Side-chain edits in a nanobody directed at an archaeal PRC-barrel protein

The site poses a problem of mixed chemistry. A binder must cover exposed aliphatic side chains and prolines, find partners for backbone polar groups, and accommodate nearby charges of both signs. The target is a PRC-barrel domain-containing protein from a Candidatus Bathyarchaeota archaeon, possibly a single domain of it. All structures and binding changes described here are computational predictions, not observations.

Target sequence: MLEKHLGERISVILDPSYGFEGKLTAVTRDPPGIWLSDAKATVLRSTIAQPIPQVVSREERSEIFINLNSVQRIEILHK

Starting nanobody: QVQLQESGGGLVQAGGSLRLSCVASGRSIFDYAMVWFRQAPGKERKFVAAIYWDTTSYAESVKGRFTISRDNAKNTVHLQMNSLKPEDTAVYYCHSWDFWADEDYWGKGTQVTVSS

A model of the two together, with the target as the first chain:
Amino acid sequence: MLEKHLGERISVILDPSYGFEGKLTAVTRDPPGIWLSDAKATVLRSTIAQPIPQVVSREERSEIFINLNSVQRIEILHK
Amino acid sequence: QVQLQESGGGLVQAGGSLRLSCVASGRSIFDYAMVWFRQAPGKERKFVAAIYWDTTSYAESVKGRFTISRDNAKNTVHLQMNSLKPEDTAVYYCHSWDFWADEDYWGKGTQVTVSS
């Protein structure tokens, strides 16, 4: 599953306005989660007048753990 | 790399309809903002419609006439264009923006010509 993609860059989307892109360095089971390195956390914002969002924040994270309970989608970027 | 290819353009009489398609290859389009732009000769590209997750947005000039939709299984975005007017004549471009990977891609465009 995800372990096949260790070392690859992935996108990890928590909701339509918040997510990460980074290198998958570990997959854990207790708690169920993933470690990313060289990652960027991105925050989007939309309004009723402008429903397609804009990037309002993009912060670097050297390493971050993401609990899989918080994740809606993961995509392997193959790069 | 993501590659985008538009199709469905052509010549149509005013009041008619066309359905444009944009097929993406390389990666799933579900997580991207998928956008249609159009460019008339000698003009700048202008926003037409966009879809992101469950949210759609339209330029005022096309509201009620155009509908954007997405088929994730076929990795395709559609633009259904009804009640076409001569002012809709343009090259229509498919554009994708991946907010997470901070990448964007453009298709080559498809010509739509609406005659009186």

Numbering is sequential along each chain and follows no antibody scheme. Each variant is compared with the template, the best design up to that point.

The Y32L variant is predicted to bind far more strongly than the starting design. Binder Tyr32, in CDR1, only grazes target Glu75, and leucine makes no stable contact. Binder Ser28 gains a hydrogen bond to target Arg73, while some packing on target Ile13 and Arg73 is lost. The benefit may come from CDR1 settling differently, although the contacts hardly explain its size. Y32L enters the template.

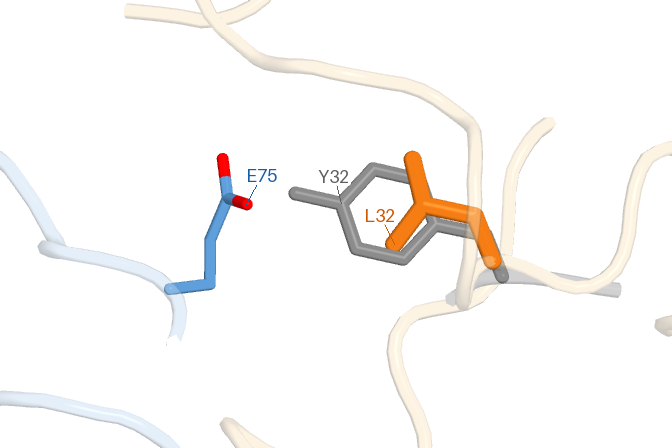
Y32L beside target Glu75, with the old side chain gray, the new one orange and target residues blue. Only one of the repeated predictions is pictured each time, with dashes for its possible hydrogen bonds; the text follows the consensus of the predictions, so the two can differ.

W100Y is expected to weaken the complex greatly. Binder Trp100, in CDR3, covers target Ile13, the stretch from Pro16 to Gly19, Thr42 and Leu44. With tyrosine, no reliable binding arrangement emerges, suggesting that a single ring cannot replace the broad indole on this patch. Trp100 stays.

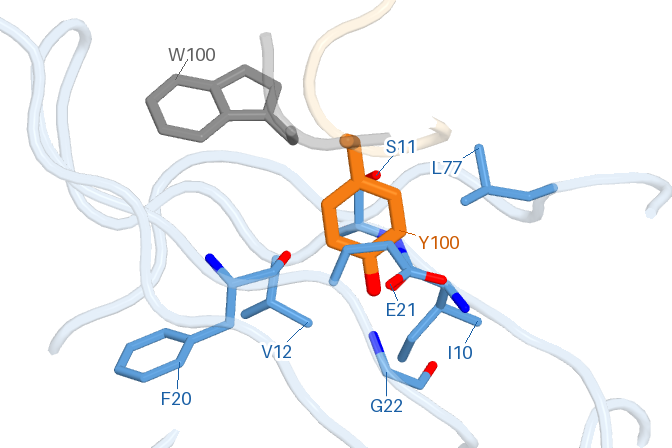
W100Y laid onto the earlier pose, with target Ile10 to Val12, Phe20 to Gly22 and Leu77.

R27G is predicted to impair binding. Binder Arg27, in CDR1, lies against target Glu75 and forms a salt bridge with it. Glycine offers neither interaction, and binder Ser28 also loses its hydrogen bonds to target Arg73 and Glu75. The arginine appears to tether this end of the loop and is retained.

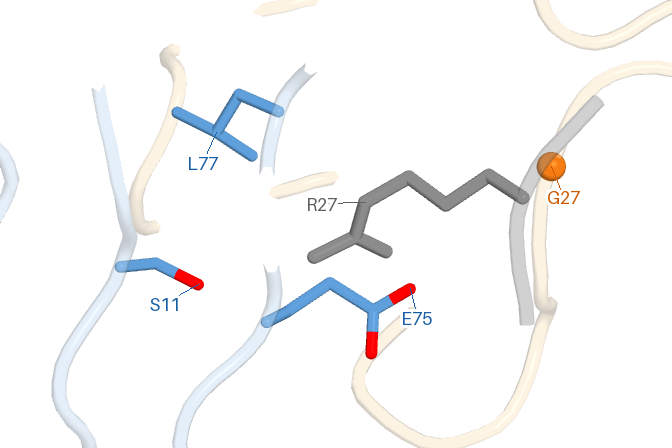
R27G with target Ser11, Glu75 and Leu77.

With F99Y, the modelled interaction gains strength over the template. Binder Phe99, in CDR3, rests on target Leu44 and Pro53, and its backbone hydrogen-bonds to target Arg58. Tyrosine preserves all of this and adds a hydrogen bond to the Pro53 backbone. Its hydroxyl plausibly satisfies a polar group at the edge of a nonpolar patch, and the edit is carried forward.

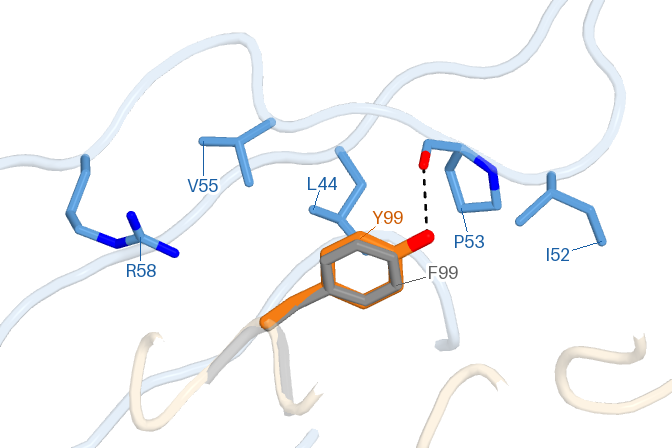
F99Y with target Leu44, Ile52, Pro53, Val55 and Arg58.

Together, F30D, T55D and Y99N are expected to destabilize the complex severely. In the template, binder Phe30 in CDR1 leans on target Arg73, binder Thr55 in CDR2 meets target Pro51 and Ile52, and binder Tyr99 covers target Leu44 and Pro53. The variant cannot be placed with confidence. Small polar or acidic groups are likely poor substitutes for this packing, but no one edit can be blamed. The template is unchanged.

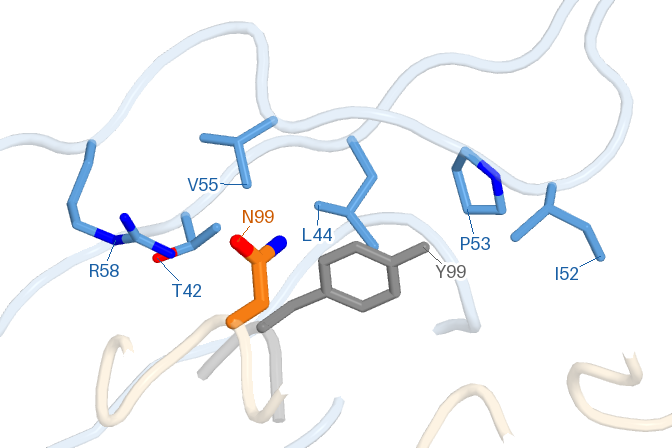
Y99N laid onto the earlier pose, with target Thr42, Leu44, Ile52, Pro53, Val55 and Arg58.

W53I severely impairs predicted binding. Binder Trp53, in CDR2, spans target Ile13, Pro16 and Gln72, whereas the isoleucine variant has no dependable pose. Hydrophobicity alone seems insufficient where a wide, flat ring bridges strand and loop residues. Trp53 is kept.

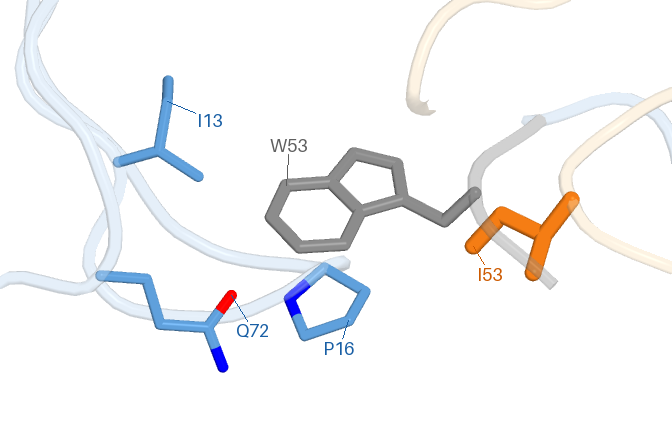
W53I with target Ile13, Pro16 and Gln72.

The E103Y variant loses predicted strength against the template. Binder Glu103, in CDR3, forms a salt bridge with target Lys79, and tyrosine finds no lasting contact in its place. This position appears to need charge more than surface area, and the glutamate remains.

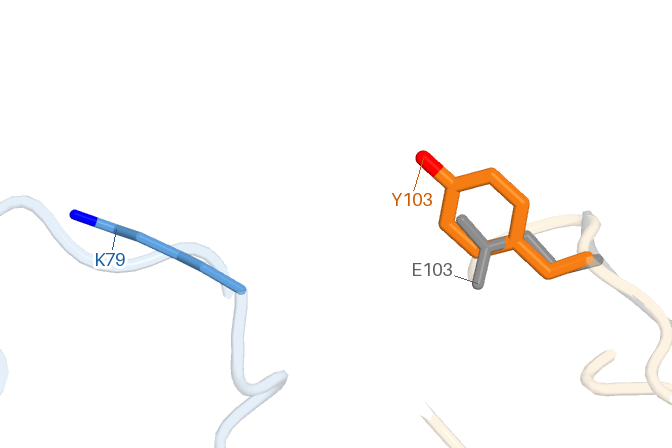
E103Y with target Lys79.

The combination of R27S, I51F and Y99H is expected to weaken the complex sharply. It removes the packing of binder Arg27 on target Glu75, enlarges a CDR2 residue that scarcely reaches target Ile52, and puts a smaller, more polar ring in place of binder Tyr99. No convincing pose results, so the contributions cannot be separated. None of the edits is adopted.

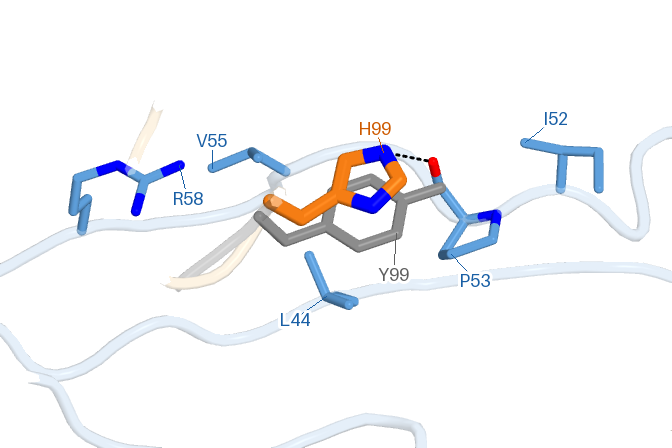
Y99H with target Leu44, Ile52, Pro53, Val55 and Arg58.

Y52F is predicted to reduce binding by a large margin. Binder Tyr52, in CDR2, packs against target Pro16, Leu44 and Pro53 and hydrogen-bonds to the Pro16 backbone. Phenylalanine lacks only the hydroxyl, yet the predicted pose becomes uncertain. That hydrogen bond may therefore fix the position of CDR2, and the tyrosine stays.

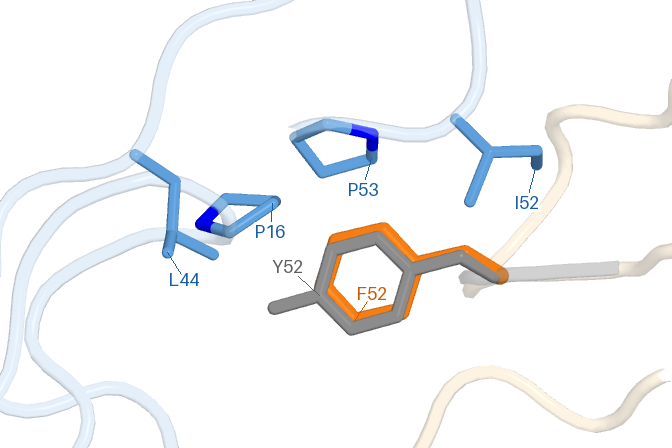
Y52F laid onto the earlier pose, with target Pro16, Leu44, Ile52 and Pro53.

With W97R, the computed interaction is stronger than that of the template. Binder Trp97, in CDR3, has no persistent target contact, and arginine merely brushes target Val55. The contacts do not account for the gain, which might reflect a change in loop shape. W97R joins the template.

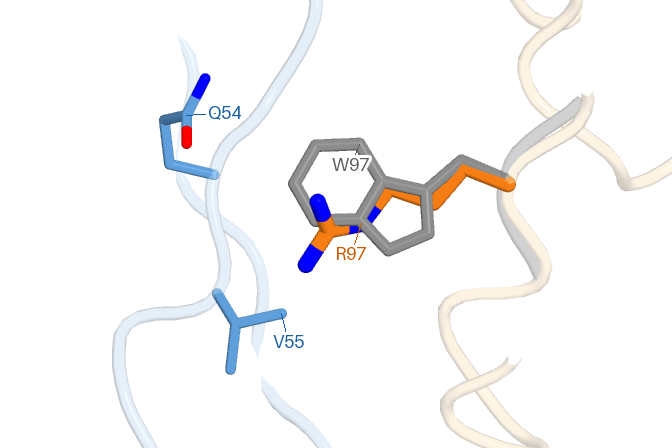
W97R with target Gln54 and Val55.

D31N, L32M and A33L, all in CDR1, are jointly expected to strengthen the complex. Binder Asp31 touches target Arg73 but sits near the like charge of target Glu75. Asparagine removes that likely repulsion, hydrogen-bonds to Arg73 and also contacts target Ile13. Binder Leu33 reaches target Ile52, where alanine has no steady contact, while Met32, like the leucine it replaces, has no firm partner.

Elsewhere in the binder, the Phe30 backbone gains a hydrogen bond to target Arg73, framework Phe47 meets target Ile52, and Trp53 extends to target Asp15, although Thr55 leaves target Pro51. Charge relief and added nonpolar packing may both contribute, but neither is tested alone. All three edits are carried forward.

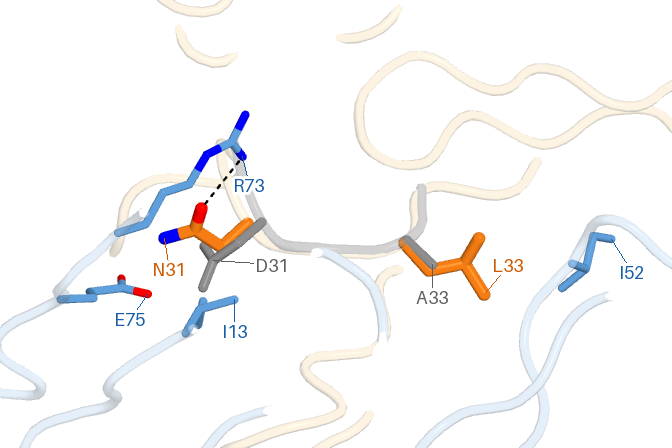
D31N and A33L with target Ile13, Ile52, Arg73 and Glu75.

W53A is predicted to impair binding. Binder Trp53 now covers target Ile13, Asp15, Pro16, Gln72 and Arg73, of which alanine retains only Pro16. Binder Arg27 trades its salt bridge for packing on target Leu77, and binder Phe30 and Asn31 lose their hydrogen bonds to Arg73. The indole thus seems to support CDR1 as well. The penalty is milder than for isoleucine, though the templates differ, and Trp53 again stays.

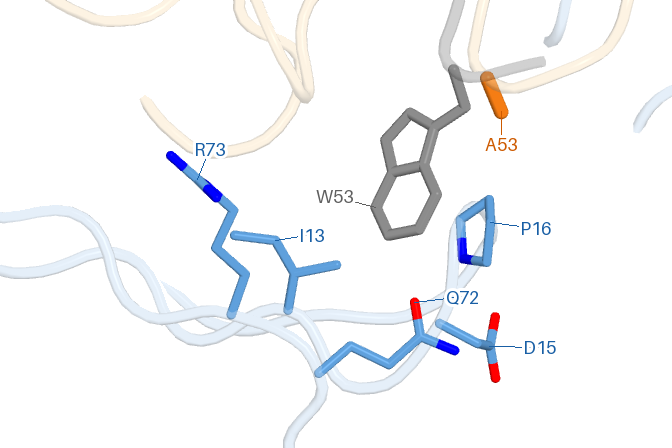
W53A with target Ile13, Asp15, Pro16, Gln72 and Arg73.

The variant carrying N31W, W53E and S57T loses modelled strength against the template. Binder Trp31 still contacts target Ile13 and Arg73 but lacks the asparagine's hydrogen bond. Binder Glu53 keeps only target Pro16, while Thr57 in CDR2 adds target Pro51 to its contact with Ile52. Binder Arg27 gains packing but loses its salt bridge. The resemblance to W53A suggests that losing the indole contributes, without isolating it. The template is retained.

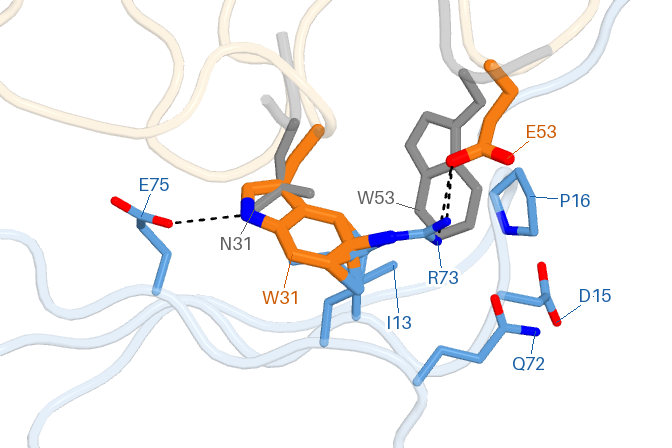
N31W and W53E with target Ile13, Asp15, Pro16, Gln72, Arg73 and Glu75.

Y52S is expected to weaken the complex greatly. Serine touches target Pro53 but loses both the packing and the hydrogen bond that binder Tyr52 makes with target Pro16. Binder Phe30 and Asn31 also lose their hydrogen bonds to target Arg73. Taken with Y52F, this implies that the position needs a hydroxyl held at the reach of an aromatic ring. The edit is not adopted.

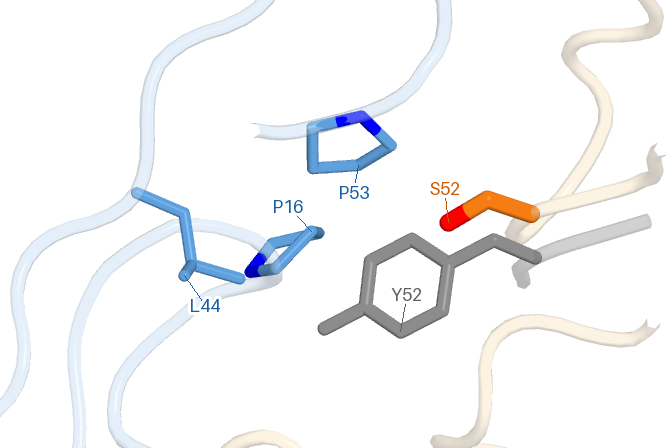
Y52S with target Pro16, Leu44 and Pro53.

Y99L substantially impairs computed binding. Leucine keeps the contact with target Leu44 and the backbone hydrogen bond to target Arg58. It gives up the tyrosine's packing on target Pro53 and Val55 and its hydrogen bond to Pro53, and binder Phe47 leaves target Ile52. New contacts from binder Thr55 and Trp100 evidently do not compensate. Ring and hydroxyl both appear useful, and Tyr99 remains.

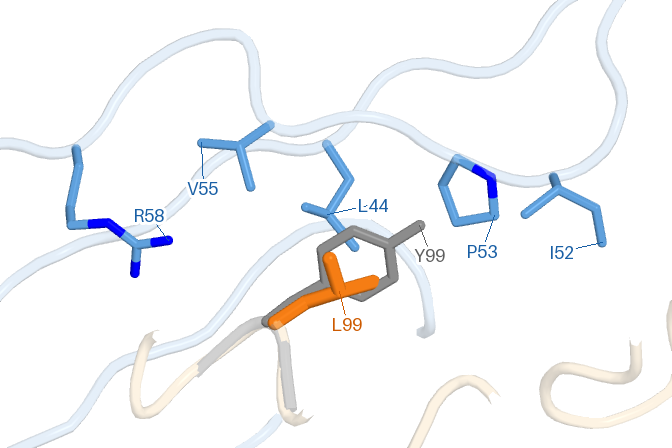
Y99L with target Leu44, Ile52, Pro53, Val55 and Arg58.

With R27K, Y52F and S57R, the predicted interaction falls far below that of the template. Binder Lys27 does not sustain the salt bridge to target Glu75. Binder Phe52 shifts from target Pro16 and Pro53 to Leu44, without a hydrogen bond. Binder Arg57 exchanges target Ile52 for Pro51 and Pro53 and hydrogen-bonds to target Ser46, while the CDR1 hydrogen bonds to target Arg73 disappear. Y52F, damaging alone in an earlier template, is a likely contributor. The template stands.

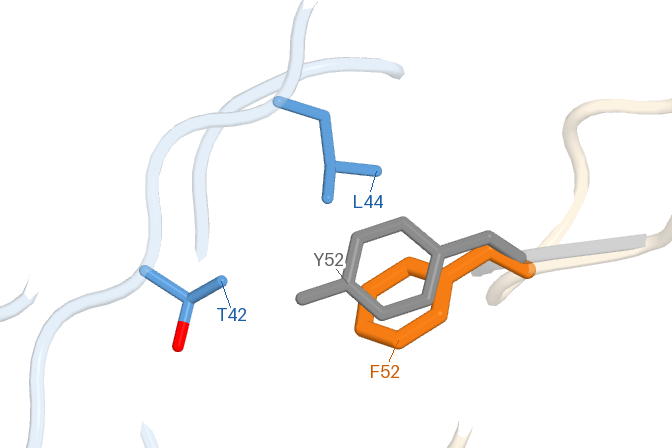
Y52F with the old binder laid onto the new pose, showing target Thr42 and Leu44.

The best design overall carries D31N, Y32M (by way of leucine), A33L, W97R and F99Y. It is predicted to bind far more strongly than the starting nanobody, and its interface is modelled with confidence.

Final nanobody: QVQLQESGGGLVQAGGSLRLSCVASGRSIFNMLMVWFRQAPGKERKFVAAIYWDTTSYAESVKGRFTISRDNAKNTVHLQMNSLKPEDTAVYYCHSRDYWADEDYWGKGTQVTVSS

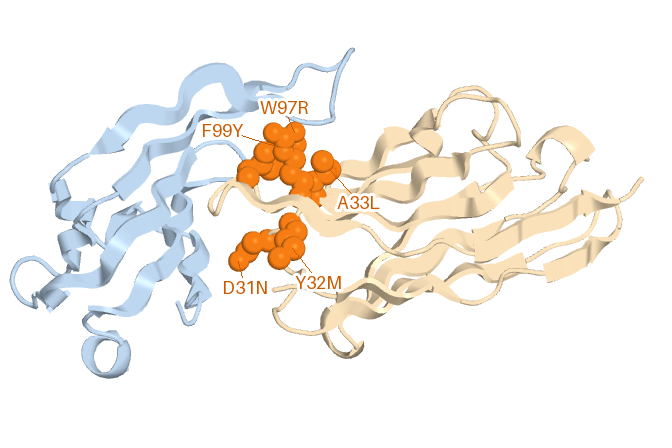
The final complex, with the target pale blue, the binder pale orange and side chains that differ from the start as orange spheres.

For this target, the predictions favor an aromatic core with polar anchors. Binder positions 53 and 100 call for tryptophan to cover the surface around target Ile13 and Pro16. Positions 52 and 99 call for tyrosine, which combines ring packing with hydrogen bonds to the backbone of target Pro16 and Pro53, respectively. At the edges, binder Arg27 pairs with target Glu75 and binder Glu103 with target Lys79, while the unedited binder Asp102 pairs with target Arg58. Neutral Asn31 beside target Arg73 and nonpolar Leu33 against target Ile52 are supported only as a set with Met32. Leucine over tyrosine at binder position 32 and arginine over tryptophan at 97 are also favored, despite little direct contact. The predictions argue against shrinking the core aromatics, removing their hydroxyls or breaking the salt bridges of binder Arg27 and Glu103.